# Mutating a minibinder against ArsC2

The target is the arsenate-mycothiol transferase ArsC2, an enzyme of bacterial arsenic detoxification. Its site here consists mostly of loops and short helical stretches, with hydrophobic and charged side chains close together. A 74-residue minibinder lies against it using its first and third helices.

Target sequence: MRKLKVLFLCTGNSCRSVMGETQLRHIAGDRFEVHSAGTSPKGINPIARQVLEETGVDTDGIRSKHLSEFLESEIDYAIIVCDDAAESCPRAWPGLRNKLLWPFEDPPAFPGTEAEKLNKFREVRDAIRQRLTSWVAELEASGAFEQK

Starting binder: NQKERDEALKDEASYVFVYLYIYAKRKGTKEAIEKASKLADKAFEYAKSKMGNTKGLDDFYDFMKGLFKELKAQ

Backbone model:
């Protein structure tokens, strides 16, 4: 059984794309080889790491990566998780099979108190998890993991 | 419609740019890098000339120029 290769993209590769990478690996790492990258890597947001770990998701060894690490790779799905990346990222390349545009709110940019920002990180974490769960179910129903 | 055409033009430009970048990187010669960079510029101008809404295209182009700049510095 070949794992599907998934690349989550945003500009900084610090929050939303990291949430996509870590949560999909947690949910279905037996079926996906999961990565994330950005056009301007900024390092892992410590609040994003914190809220992921609250749910038992493993964040060991994650790092922000530049998109150029993947431009020569075969990618089954690139999932763009922010509006800025949807406008400025490479959106097609020879090894890319499919792209998905799933914009989510930007938790670091949310105006509010520290508590309100933390809750926004949790909300976006959960929204991403919900979308991933339904997407994996859609793929299983379509036979995407079968080799014939 | 023009919105769908604009999205297709962005995707086509992206494919061409990354193809040229990979070609230039694998060749590794100054001549290949310069030729690929010039062709990438032409692909950008073509896409821009055909689009109704060019939002984001300049930022994408700046990203791709950065990749070629890195190759030229090696």
């Amino acid at each position: 059984m070949r794992k599907l290769k998934v690349l989550f993209l945003c500009t900084g590769n610090s929050c939303r794309s990291v949430m996509g990478e870590t949560q999909l690996r947690h949910i279905a790492g037996d079926r996906f080889e999961v990565h994330s990258a950005g056009t301007s890597p900024k390092g892992i947001n410590p609040i994003a790491r914190q809220v992921l770990e609250e749910t038992g998701v493993d964040t060991d060894g994650i790092r922000s990566k530049h998109l150029s690490e993947f431009l020569e790779s075969e990618i089954d799905y690139a999932i763009i998780v922010c509006d800025d990346a949807a406008e400025s990222c490479p959106r097609a390349w020879p090894g890319l099979r499919n792209k998905l545009l799933w914009p989510f709110e930007d938790p670091p940019a949310f105006p509010g108190t520290e508590a309100e920002k933390l809750n926004k990180f949790r909300e976006v974490r959960d929204a991403i998890r919900q979308r991933l769960t339904s997407w994996v179910a859609e793929l299983e129903a379509s036979g995407a993991f079968e080799q014939k | 419609n023009q919105k769908e055409r604009d999205e297709a033009l962005k995707d086509e430009a992206s494919y061409v740019f990354v193809y040229l970048y990979i070609y230039a990187k694998r060749k590794g010669t100054k001549e290949a890098i310069e030729k690929a960079s010039k062709l990438a510029d032409k692909a950008f101008e073509y896409a821009k000339s055909k689009m109704g809404n060019t939002k984001g295209l300049d930022d994408f182009y700046d990203f791709m120029k950065g990749l070629f700049k890195e190759l030229k510095a090696q």

All structures and binding effects described here come from prediction, not from laboratory measurement. Each round mutates the template, the best binder so far, and is compared with it. The template changes only when mutations are said to carry forward.

## Round 1: D11V and S14N

In the binder's first helix, D11 forms salt bridges with target R91 and K99, while S14 hydrogen-bonds to the backbone of target R91 and A92. With both replaced, the modelled interaction gets much weaker. V11 merely rests against R91, and N14 keeps only the R91 bond. Losing the charge pairing, the serine's close fit, or both could explain it.

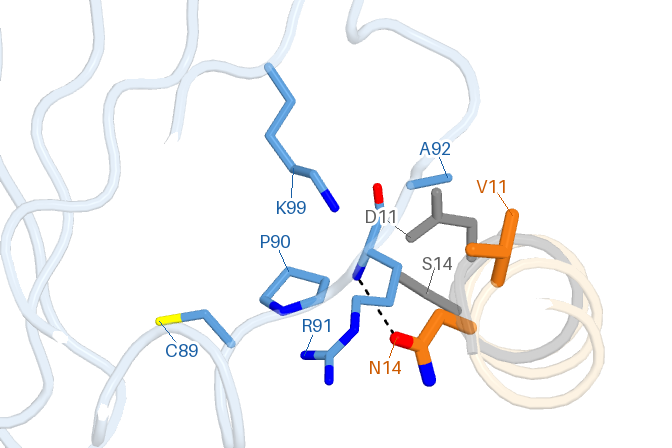
S14N and D11V near target R91, A92 and K99, with old side chains gray, new ones orange and target residues blue. Here and below, any dashes link polar atoms that lie close in one sampled model; a bond that most other predictions lack is treated as absent in the text.

## Round 2: D11W and Y15V

Binder D11 pairs with target R91 and K99. Y15 lies against target W93 and P94 and shares a backbone hydrogen bond with A92. These mutations are predicted to diminish binding sharply. No reliable pose emerges, perhaps because a charge and a broad aromatic surface disappear together.

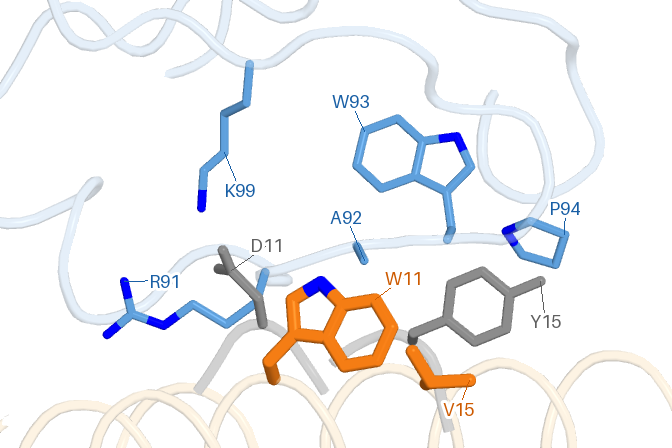
D11W and Y15V beside target R91, W93, P94 and K99.

## Round 3: Y21F and G56A

Binder Y21 touches target L71, and G56, in the third helix, grazes target E87 and S88. The modelled interaction weakens greatly. F21 has no stable contact, A56 presses on E87, and binder S14 loses its bonds to the target backbone. Even an added methyl group may displace the binder, though the missing hydroxyl could also matter.

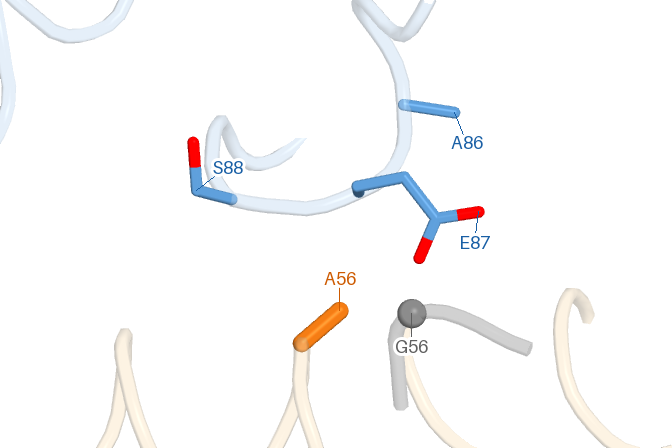
G56A near target A86, E87 and S88.

## Round 4: E7Q and K25R

Near opposite ends of the first helix, binder E7 and K25 form salt bridges with target R91 and E72, respectively. The pair of mutations is predicted to diminish binding. R25 keeps its bridge, while Q7 hydrogen-bonds to R91 without the charge attraction. Binder Y21 also slips off target L71, suggesting a small shift along the helix.

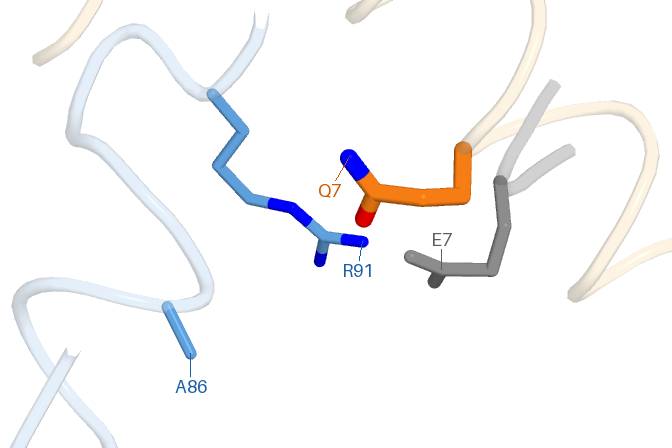
E7Q with target A86 and R91.

## Round 5: K25G and F60M

Binder K25 bridges to target E72, and F60, in the third helix, sits on target S88 and P90. The modelled interaction gets stronger, and both mutations carry forward. G25 makes no lasting contact, but M60 reaches target C89 as well as S88 and P90, and binder K10 gains a hydrogen bond to the target's E87 backbone. Flexible methionine may follow this surface better than a rigid ring, although its effect is not isolated.

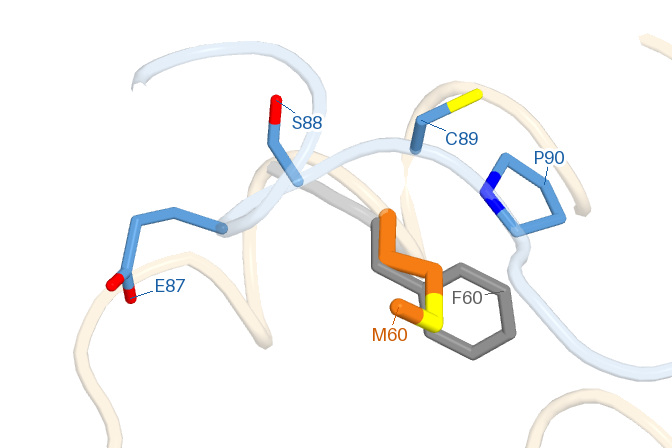
F60M against target S88, C89 and P90.

## Round 6: K55R and D59Q

In the third helix, binder K55 leans on target E87, and D59 now only brushes target S88. Predicted binding is essentially unchanged. R55 keeps the E87 contact and Q59 settles against S88, so these positions seem to tolerate similar polar side chains.

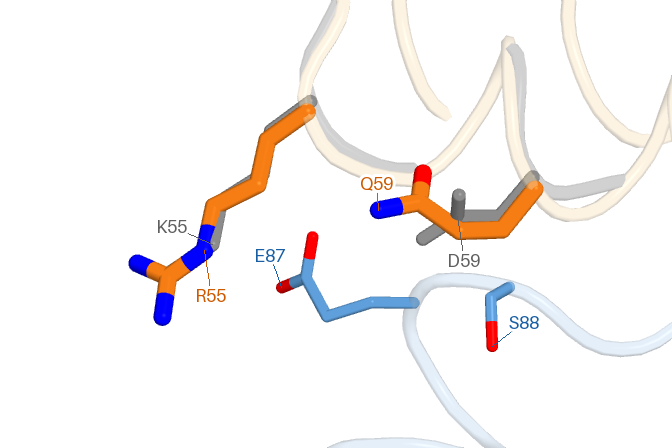
K55R and D59Q beside target E87 and S88.

## Round 7: S14W and M60H

Binder S14 bonds to the backbone of target R91 and A92, while M60 covers target S88, C89 and P90. This time the modelled interaction is far weaker. W14 reaches target L67 and P90 and keeps the A92 bond, but H60 touches only P90, and binder K10 lets go of target E87. The bulky tryptophan may gain its contacts by disturbing the surrounding fit.

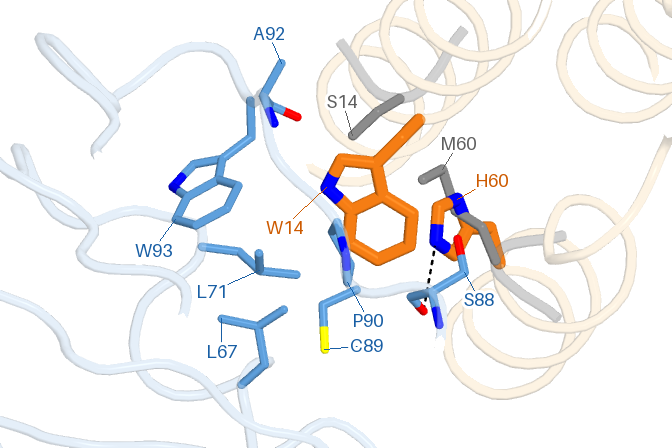
S14W and M60H among target L67, S88, P90 and A92.

## Round 8: E7K and S14I

Binder E7 starts out paired with target R91, whose backbone S14 binds. Changing both is predicted to diminish binding severely. The complex has no dependable pose. Plausibly, lysine repels R91, while branched isoleucine is bulkier than serine and lacks its hydroxyl.

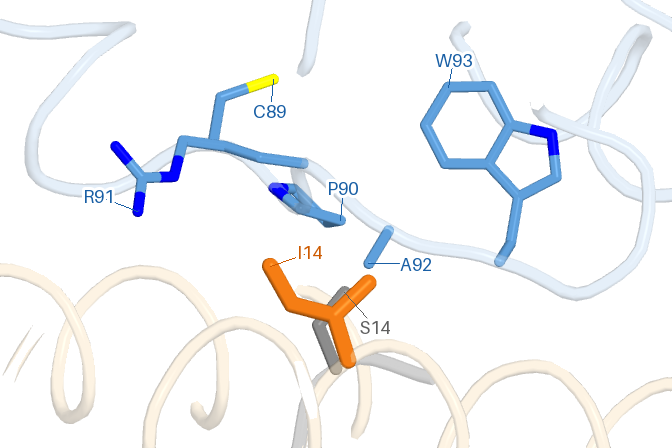
S14I laid onto the earlier design's pose, near target P90, R91 and A92.

## Round 9: I22R and F63Y

Binder I22 rests on target E72, and F63 nestles among target T39, H66, L67 and P90. A large drop in predicted binding follows. Without a trustworthy pose, contacts cannot explain it, though tyrosine's hydroxyl may be hard to accommodate in that partly hydrophobic patch.

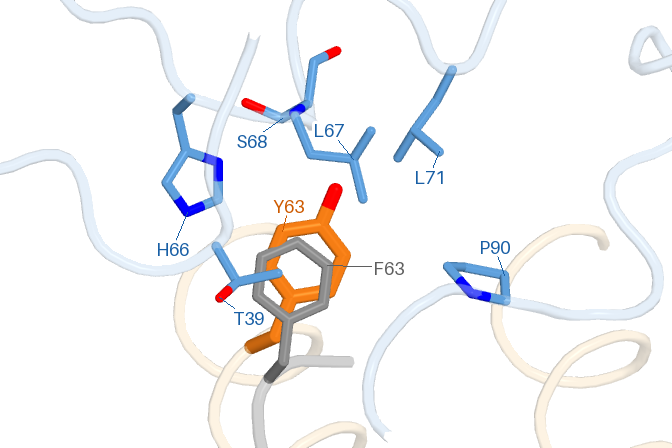
F63Y with target T39, H66, L67 and P90.

## Round 10: K10R and G25K

Binder K10 engages target E87 through a salt bridge and a backbone hydrogen bond, whereas G25 has no stable partner. The mutations are predicted to boost binding, and both carry forward. K25 restores the bridge to target E72, and binder D59 gains a hydrogen bond to target S88. R10 keeps the backbone bond but loses its salt bridge and sits near the like charge of target R91. The gain may therefore owe much to lysine, which also favors a helix more than glycine does.

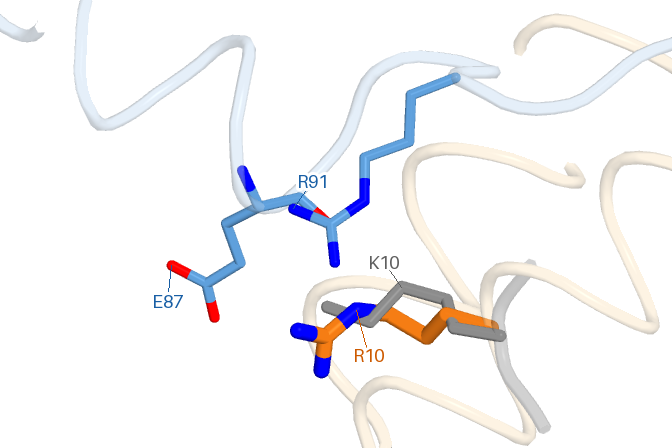
K10R beside target E87 and R91.

## Round 11: E7N and R26Y

Binder E7 now only skims target R91, while R26 forms a salt bridge with target E72. The modelled interaction gets weaker. N7 remains marginal, Y26 finds no steady partner, and binder Y21 leaves target L71. The lost E72 bridge is a likely contributor.

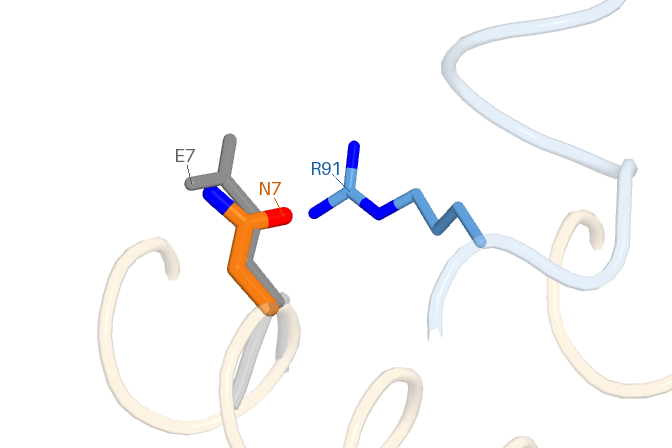
E7N near target R91.

## Round 12: Y19P and F63M

Binder Y19 touches target P94, and F63 covers the target patch of T39, H66, L67 and P90. Predicted binding falls steeply. P19 still meets P94, but M63 misses target L67, and binder S14 loses its bond to target R91. Proline probably distorts the first helix, and methionine may fill the patch less fully.

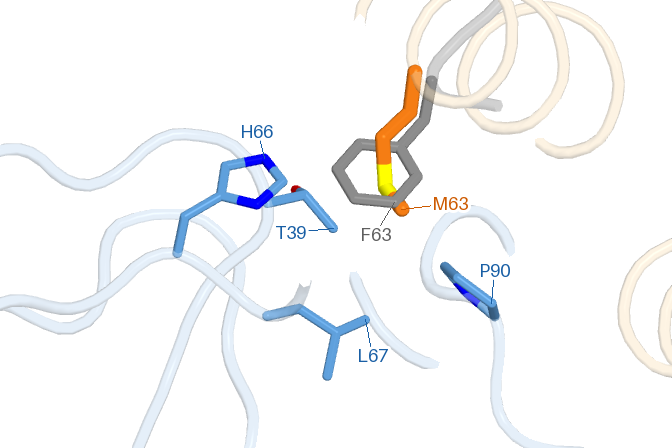
F63M against target T39, H66, L67 and P90.

## Round 13: S14H and Y15V

Binder S14 and Y15 together hold the target loop from R91 to P94. Replacing them makes the modelled interaction much weaker. H14 keeps the R91 backbone bond but loses the one to A92, V15 no longer reaches W93 or P94, and binder D11 loses its R91 salt bridge. The loop seems to suit a small residue followed by a large one.

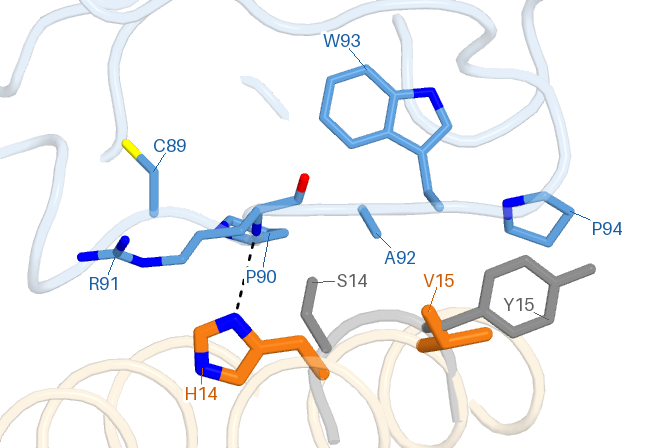
S14H and Y15V along target P90 to P94.

## Round 14: V18Y and K55V

Binder V18 fits against target L71 and W93, while K55 now hardly meets target E87. These changes are predicted to diminish binding greatly. No credible pose results, possibly because tyrosine is too large for the space valine fills.

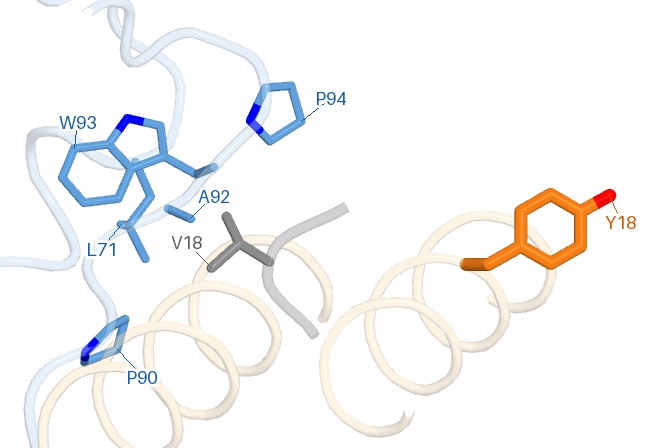
V18Y laid onto the earlier design's pose, near target L71, W93 and P94.

## Round 15: G56L and F63I

Binder G56 passes close to target E87 and S88, and F63 contacts target T39, H66, L67 and P90. The modelled interaction becomes far weaker. The binder's placement is uncertain, but leucine may crowd the target, and isoleucine cannot supply phenylalanine's flat face.

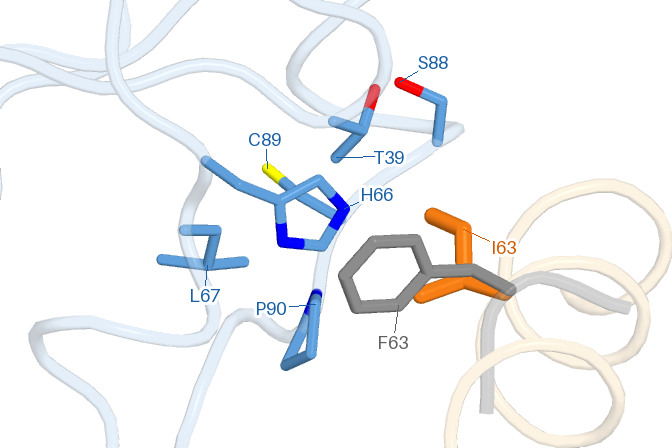
F63I among target T39, H66, L67 and P90.

## Round 16: K55F and M60Y

Binder K55 grazes target E87, while M60 lies on target C89 and P90 and shares a backbone hydrogen bond with S88. Binding is predicted to diminish substantially. F55 only brushes target A86. Y60 touches S88, C89 and P90, but the S88 hydrogen bonds from binder positions 59 and 60 are gone. A rigid ring may hold the helix slightly away.

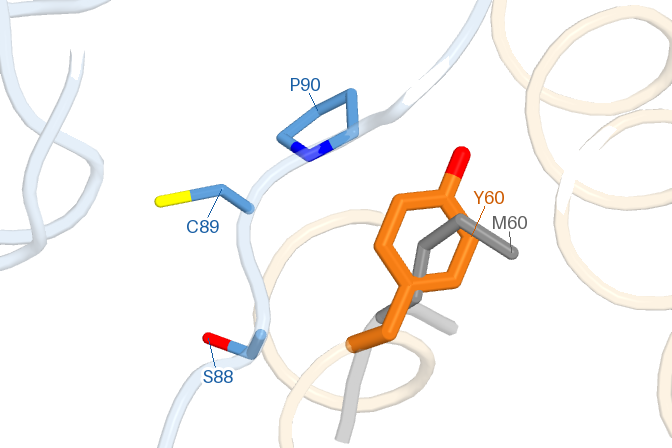
M60Y against target S88, C89 and P90.

## Round 17: K25N and N53S

Binder K25 pairs with target E72, and N53, in a binder loop, lightly touches target E87. The result is a weaker modelled interaction. N25 trades the salt bridge for a hydrogen bond, S53 has no consistent contact, and binder M60 loses its backbone bond to target S88. Neutral asparagine probably complements E72 less well than lysine.

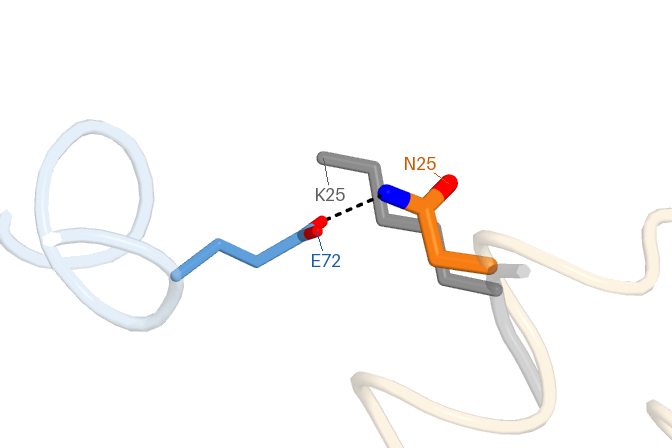
K25N beside target E72.

## The final design

The best design is the round 10 template, predicted to bind far more strongly than the starting binder, with a confidently modelled interface. Because K25 is restored, it differs only by K10R and F60M.

Final binder: NQKERDEALRDEASYVFVYLYIYAKRKGTKEAIEKASKLADKAFEYAKSKMGNTKGLDDMYDFMKGLFKELKAQ

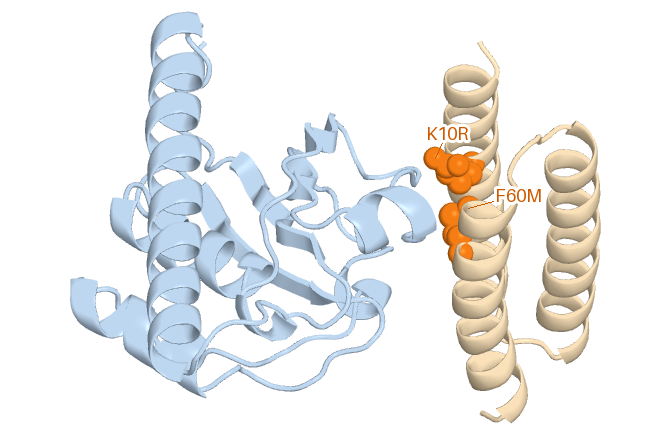
The final complex, with the target pale blue, the binder pale orange and side chains that differ from the start as orange spheres.

## What ArsC2 wants from a binder

Since the mutations come in pairs, preferences at single positions remain inferences. On the binder's first helix, the predictions favor acidic D11 facing target R91 and K99, small polar S14 against the R91 and A92 backbone, aromatic Y15 over W93 and P94, and compact V18 against L71 and W93. Binder R10 bonds to the target's E87 backbone, while basic K25 and R26 complement target E72.

On the third helix, they favor glycine at 56, flexible methionine at 60 over target C89 and P90, and phenylalanine at 63 against target T39, H66, L67 and P90. Binder positions 55 and 59 tolerate similar polar replacements.

The predictions argue against enlarging binder positions 14, 18 or 56, removing the acids at 7 or 11, shrinking Y15, replacing F63, swapping M60 for a ring, or putting proline inside the first helix.